The target was a bacterial ubiquitin Mut7-C domain-containing protein, possibly a single domain of it, with this sequence: MVKVKLHLHLARFGEMGNKEFTINYEENMTLESLLKKLRIPKEEVGMFVVNGRWQDKNYIILDKDSIEIFPVYLGG

The site spanned several strands and their adjoining loops, and the starting binder was this nanobody, numbered sequentially rather than by an antibody scheme: QVQLVETGGGLVQAGGSLRLSCAASGSISSIEFIGWFRQAPGKEREFVATINADTGVLYYADSVKGRFTISRDNGKNMVYLQMHSLKPEDTAIYYCAALLKPGGDSSDRPQYWGQGTQVTVSS

A model of the two together, with the target as the first chain:
Amino acid sequence: MVKVKLHLHLARFGEMGNKEFTINYEENMTLESLLKKLRIPKEEVGMFVVNGRWQDKNYIILDKDSIEIFPVYLGG
Amino acid sequence: QVQLVETGGGLVQAGGSLRLSCAASGSISSIEFIGWFRQAPGKEREFVATINADTGVLYYADSVKGRFTISRDNGKNMVYLQMHSLKPEDTAIYYCAALLKPGGDSSDRPQYWGQGTQVTVSS
Repeated sequence: MVKVKLHLHLARFGEMGNKEFTINYEENMTLESLLKKLRIPKEEVGMFVVNGRWQDKNYIILDKDSIEIFPVYLGG
Repeated sequence: QVQLVETGGGLVQAGGSLRLSCAASGSISSIEFIGWFRQAPGKEREFVATINADTGVLYYADSVKGRFTISRDNGKNMVYLQMHSLKPEDTAIYYCAALLKPGGDSSDRPQYWGQGTQVTVSS
């Protein structure tokens, strides 16, 4: 399982509308492919934090990762 | 290459305040994000606050929002974390960290870390 937290207005894209949720681990899934799965426009993402460090959209997600996604702007 | 040196940690009573400082040197014009992470004993390192160096946008963890303020001294290569209303759960080693802009190969960018400064909040 992979933990996901969507910050600020990105929470509207969460599973069942929740800002925090888990997803099943998938081999070779990147942060960019996660955005597509969640229907988050890539232009709305300002940064990713994974396991207490910054990561780029090409990062390949590992099982038990903790992912935080922040928007470009503080709010809408 | 960026060097980061933290100062300002110490022991403070709950409800108190501290200001952490981070002096950045080296390739500082290449910094995209600069900010603070922390690690409490027995816990994983967690995000605290950061500044996007290009846009000036400020980001905070939920647990510190409204109590901590991140700021940057223009032209002095200093980043500050002003902490108010400190709680025992804020006890941690606080690390200044910087992420550089992509150089062309975008698969894994080096992140630079300071040595850390201890903040201890007594009840």

On the target, Met47, Val49, Trp54 and Phe70 offered a hydrophobic surface, accompanied by the charged Lys5, Lys19, Arg53, Asp56 and Lys57. The nanobody met them with its framework and all three CDR loops. All structures and changes in binding came from a computational model assessing predicted interfaces, and none was measured.

Phe33Tyr/Leu58Tyr/Tyr59Leu/Ala97Phe ranked far lower than the starting design. Binder Phe33 and Ala97 had rested against target Trp54, and binder Tyr59 against target Met47 and Phe70. The mutant could not be placed reliably. Extra bulk may have crowded the tryptophan, but no single substitution could be blamed.

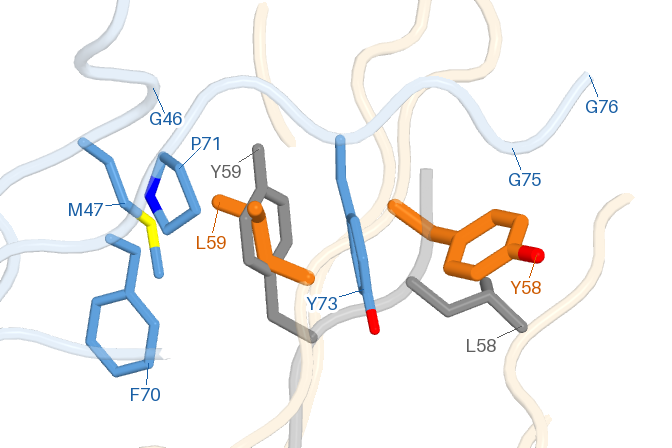
Tyr59Leu and Leu58Tyr are shown with old side chains gray, new ones orange and target residues, including Met47, Phe70 and Pro71, blue. These views use one predicted model apiece and draw its polar contacts as dashes; the text follows the consensus of the predictions, so the two can differ.

Ile34Phe/Asp108Leu was predicted to weaken binding greatly. Position 34 only grazed target Trp54 with either side chain. The new Leu108 settled against target Asp56, while binder Arg109 lost its salt bridge to that residue and binder Arg45 came close to target Arg53. Exchanging a charge attraction for a repulsion probably cost more than the leucine added.

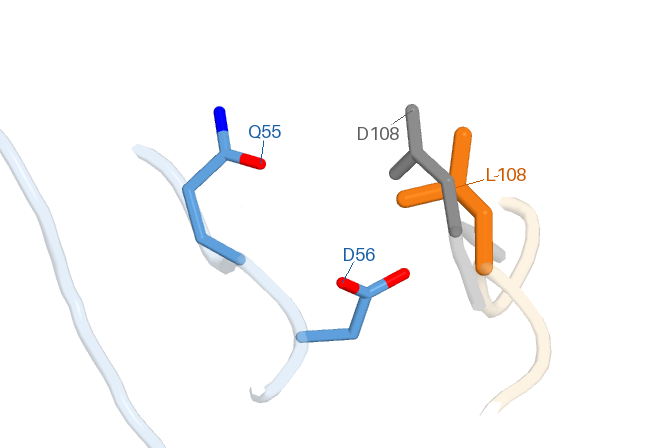
Asp108Leu appears beside target Gln55 and Asp56, with the old binder laid onto the new pose.

With Ile34Leu/Tyr59Phe/Arg109Asn, the modelled interface deteriorated sharply. Lacking a hydroxyl, Phe59 lost the hydrogen bond to the backbone of target Pro71, and it lay against target Gly46 and Met47, no longer Phe70. The short, neutral Asn109 hardly reached target Asp56, and binder Arg45 again approached the like charge of target Arg53.

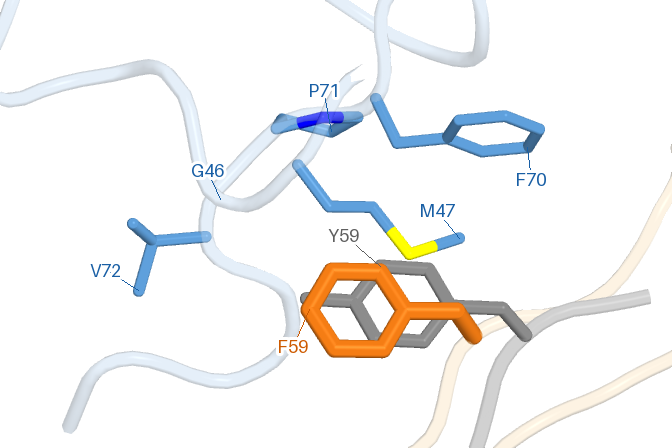
Tyr59Phe is shown with target Gly46, Met47, Phe70 and Pro71.

The calculation strongly disfavored Phe33Gly/Ser106Ala/Arg109Ser and found no dependable binding arrangement. Glycine removed the ring that had covered target Met47 and Trp54, while serine at 109 removed the charge paired with target Asp56. Either loss could have mattered.

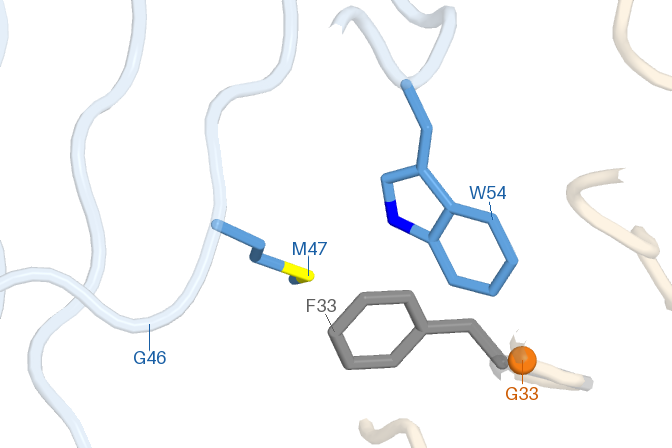
Phe33Gly is drawn near target Gly46, Met47 and Trp54.

Ala97Lys/Ala98Trp/Leu99Val/Gln111Ile, all in CDR3, was predicted to be very harmful. Binder Ala97, Leu99 and Gln111 had clustered around target Trp54, with Gln111 hydrogen bonding to its backbone. The new contacts were uncertain, but a long, charged lysine seemed a poor fit beside that ring, and isoleucine's side chain cannot hydrogen bond.

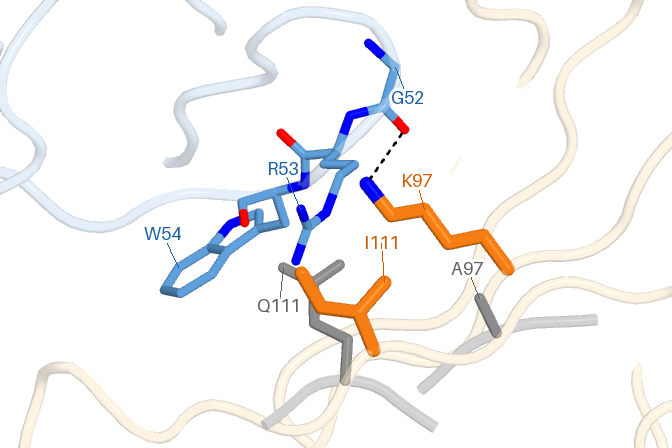
Gln111Ile and Ala97Lys appear with target Gly52, Arg53 and Trp54.

Phe33Val/Val57Met ranked far below the starting design, which was still the current lead. The smaller Val33 kept target Trp54 but lost Met47, and Met57 met target Tyr73 where valine had met Leu74. The nanobody shifted, separating its framework Phe47 from target Met47 and Val49. A new hydrogen bond from binder Arg109 to the backbone of target Gly46 apparently did not offset the lost hydrophobic contact.

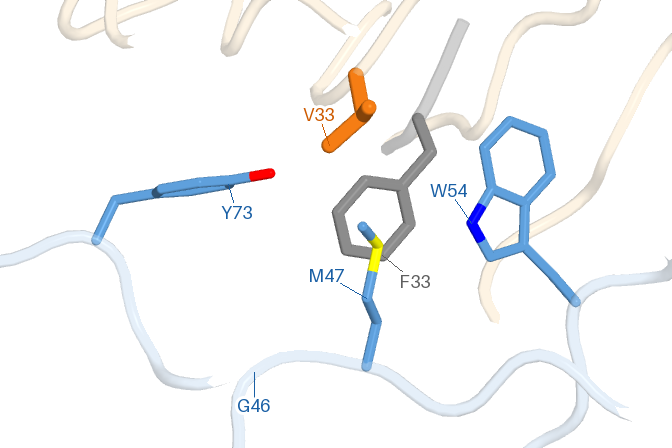
Phe33Val is shown with target Met47, Trp54 and Tyr73.

For Leu99Trp/Pro102Gly/Ser106Arg/Gln111Lys, the prediction was much weaker binding, with no trustworthy placement. Tryptophan may have been too large for the space Leu99 had filled against target Trp54. Lys111 also put a positive charge where glutamine had touched target Arg53.

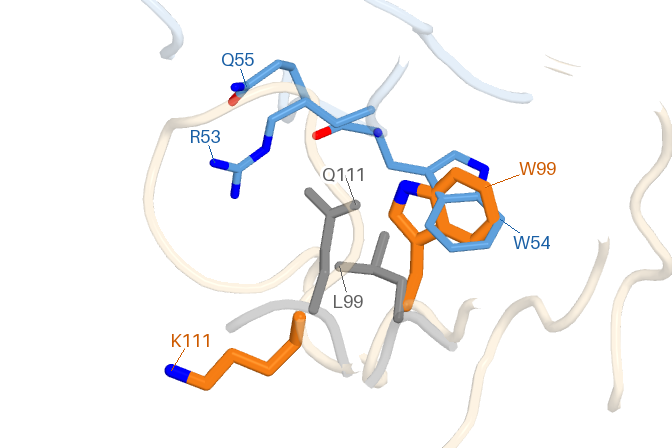
Leu99Trp and Gln111Lys are overlaid on the earlier design's pose, near target Arg53 and Trp54.

Tyr59Arg/Arg109His was heavily disfavored, and its orientation on the target was unresolved. Arginine brought charge to a position facing the nonpolar target Met47 and Phe70. Histidine, shorter than arginine and mostly neutral, was unlikely to sustain the salt bridge to target Asp56.

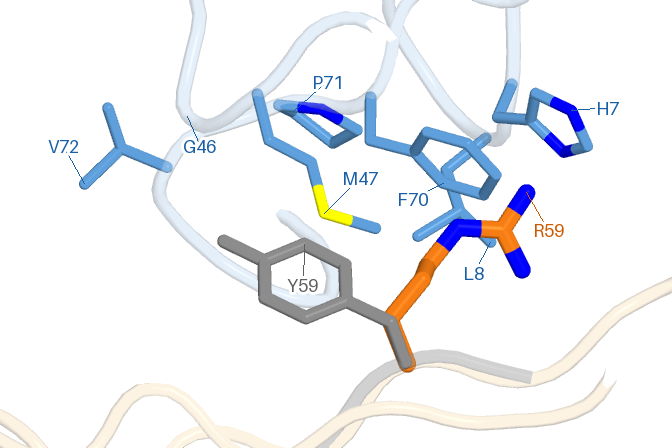
Tyr59Arg is laid onto the earlier design's pose, with target Met47, Phe70 and Pro71.

Thr50Ile/Ala97Pro/Arg109Ser ranked much lower and gave no reliable complex. Thr50, in CDR2, had touched target Met47, and Ala97 had touched target Trp54. Proline may have distorted the base of CDR3, while serine again removed the charge partner of target Asp56.

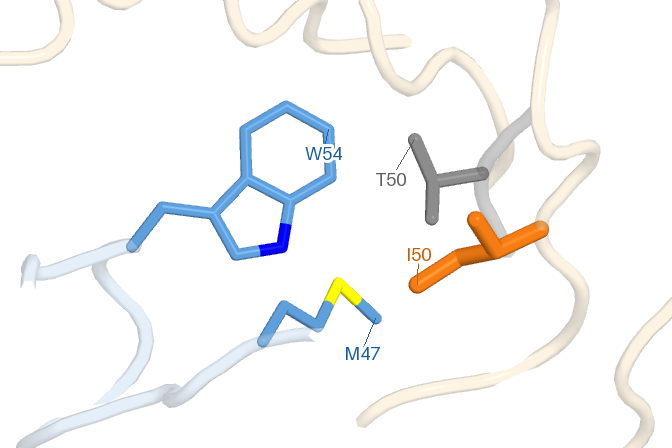
Thr50Ile appears beside target Met47 and Trp54.

Phe33Val/Tyr59Lys/Arg109Glu was predicted to be severely harmful. No convincing pose emerged, but the old contacts suggested several liabilities: less cover for target Met47 and Trp54, a charge beside target Phe70, and a glutamate that would repel target Asp56.

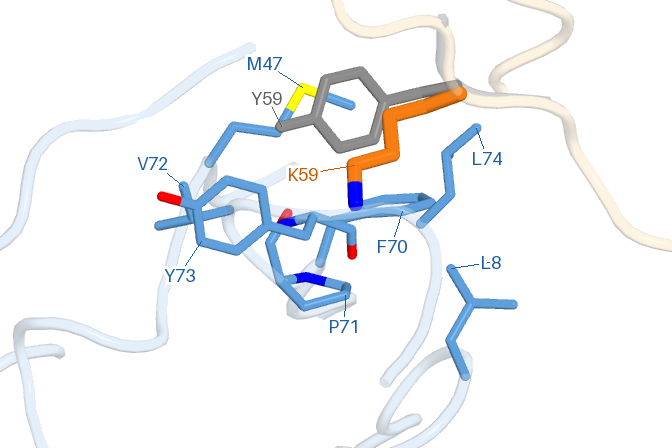
Tyr59Lys is superimposed on the earlier design's pose, near target Met47, Phe70 and Pro71.

Asp105Glu/Ser106Thr/Asp108Glu/Gln111Asn ranked higher and became the current lead. Asn111, a shorter amide, kept both the contact with target Trp54 and the hydrogen bond to its backbone, though it no longer lay against target Arg53. The other new residues made no persistent target contact. These conservative substitutions preserved CDR3's chemistry, but the contacts did not explain the gain.

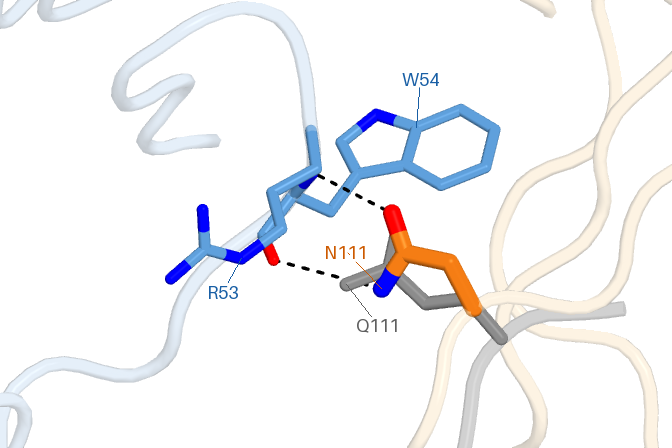
Gln111Asn is shown beside target Arg53 and Trp54.

Ala53Ser/Leu100Pro/Gly103Glu, added to that lead, was favored by the calculation and carried forward. None of these binder positions steadily touched the target before or after. Adding a proline and replacing a glycine might have stiffened CDR3, although that remained conjecture.

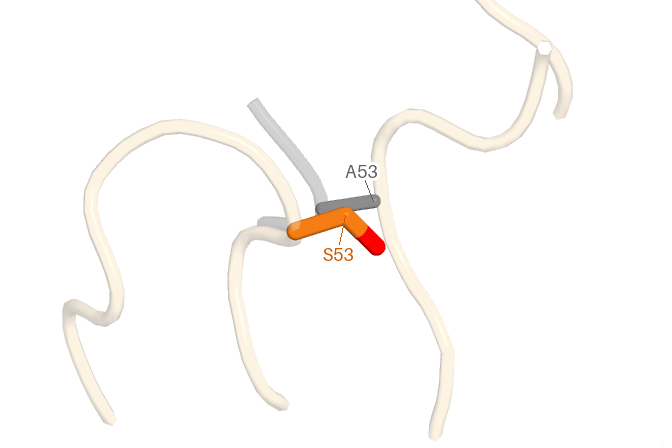
Ala53Ser is shown with no target residue close enough to draw.

Phe33Gln/Gly35Leu/Ser107Asn fell far below the new lead in the ranking and could not be positioned with confidence. A polar amide replaced the ring lying on target Met47 and Trp54. Binder Gly35 had just brushed that tryptophan, so leucine may have taken up space it needed.

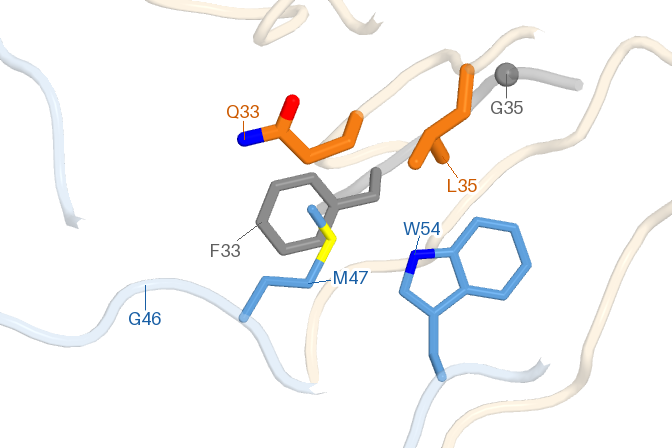
Phe33Gln and Gly35Leu are drawn with target Met47 and Trp54.

Phe33Leu/Leu99Ile/Arg109His was predicted to weaken binding substantially, leaving the geometry uncertain. Positions 33 and 99 stayed hydrophobic but changed shape where they had met target Trp54. In the current lead, Arg109 held target Asp56 through packing, a salt bridge and a backbone hydrogen bond, so its replacement alone might have explained the drop.

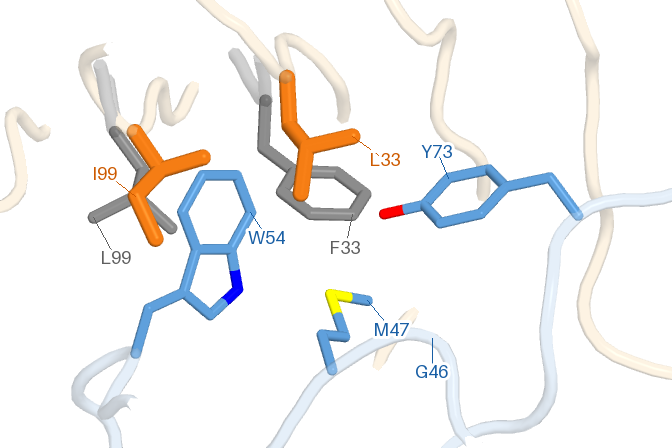
Phe33Leu and Leu99Ile appear with target Met47, Trp54 and Tyr73.

The calculation also weighed heavily against Gly35Leu/Leu99Gln/Thr106Ile/Arg109His.

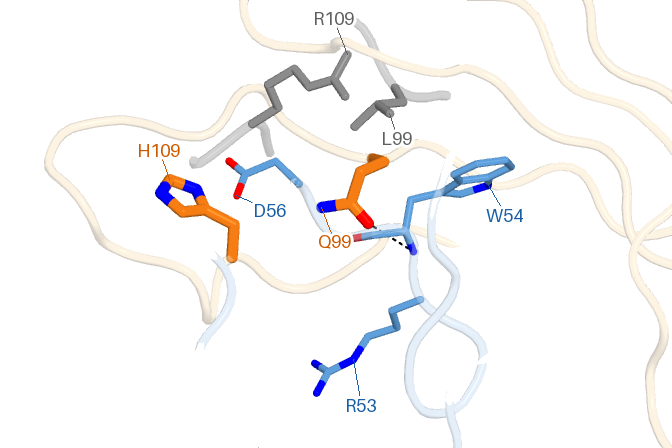
Leu99Gln and Arg109His are shown near target Arg53, Trp54 and Asp56.

With Tyr59Leu/Gly104Ser, the modelled interface improved, and this mutant became the current lead. Leu59 stayed against target Met47 and Phe70 while giving up tyrosine's hydrogen bonds to the target backbone at Pro71 and Val72. Binder Thr50 lost a contact with target Trp54, and Ser104 made no lasting contact. Nonpolar fit at 59 may have mattered more than hydrogen bonding, though neither substitution was tested alone. Tyr59Leu had also been in the first mutant, suggesting that its companions or background caused that decline.

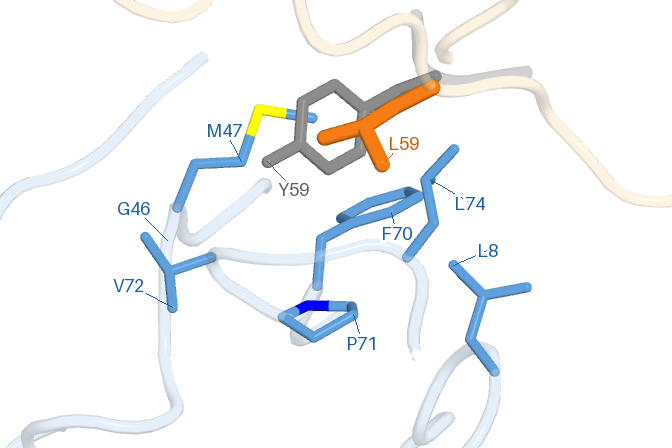
Tyr59Leu is drawn with target Met47, Phe70, Pro71 and Val72.

Leu99Val/Arg109Asn was predicted to be very harmful and yielded no credible pose. Both side chains became shorter. Valine probably reached target Trp54 less well, and asparagine could not form the salt bridge with target Asp56.

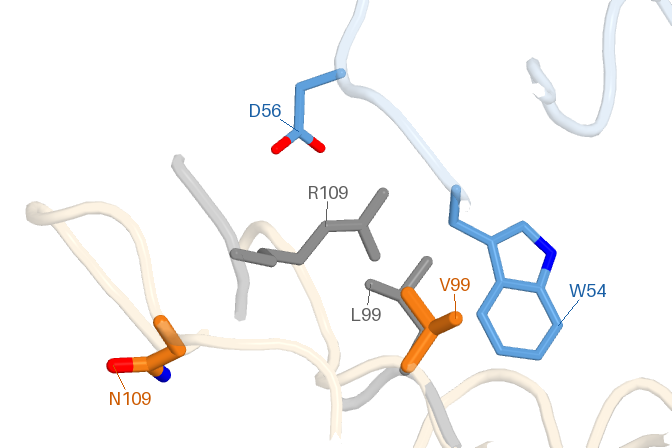
Arg109Asn and Leu99Val are overlaid on the earlier design's pose, beside target Trp54 and Asp56.

Leu58Met/Ala97Ser/Glu105Ala/Asn111Leu ranked far lower, and its contacts could not be established. In the current lead, Glu105 had acquired a salt bridge to target Lys57, which alanine could not keep. Leu111 removed the amide at the position hydrogen bonded to the backbone of target Trp54, and Ser97 added polarity beside that residue. Any of these could have contributed.

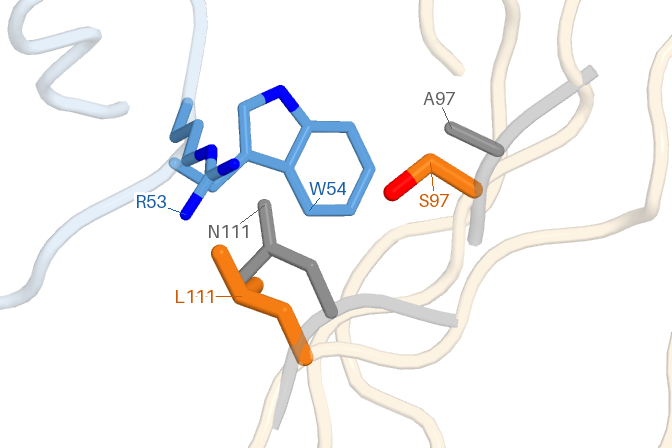
Asn111Leu and Ala97Ser appear with target Arg53 and Trp54.

The best design overall carried Ala53Ser/Tyr59Leu/Leu100Pro/Gly103Glu/Gly104Ser/Asp105Glu/Ser106Thr/Asp108Glu/Gln111Asn. It ranked far higher than the start, with a confidently predicted interface, and had this sequence: QVQLVETGGGLVQAGGSLRLSCAASGSISSIEFIGWFRQAPGKEREFVATINSDTGVLLYADSVKGRFTISRDNGKNMVYLQMHSLKPEDTAIYYCAALPKPESETSERPNYWGQGTQVTVSS

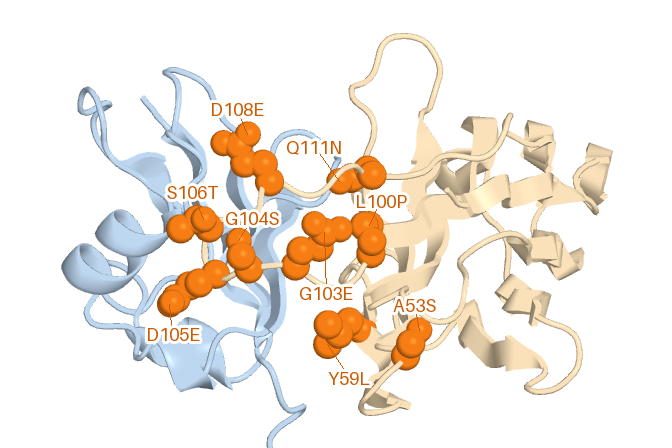
The whole final complex shows the target in pale blue and the binder in pale orange, with side chains that differ from the start as orange spheres.

The predictions favored a binder that surrounded target Trp54 with closely fitting nonpolar side chains: aromatic Phe33 and Phe37, small Ala97 and aliphatic Leu99. An amide at binder position 111 hydrogen bonded to that tryptophan's backbone. Binder Phe47 and Leu59 covered target Met47 and Phe70, and position 59 did not require a ring or hydroxyl. Complementary charges completed the interface, with binder Arg109 paired to target Asp56, binder Asp62 to target Lys5 and Lys19, and binder Glu105 to target Lys57.

The calculation disfavored mutants that replaced binder Phe33, Ala97, Leu99 or Arg109, enlarged Gly35, put a positive charge at 59 or removed the amide at 111. Those substitutions always came in combinations, so their individual costs remained unknown. Predicted gains came from mutants that preserved the hydrophobic core and charge pairs while adjusting side-chain size at the interface or changing loop positions with little direct contact.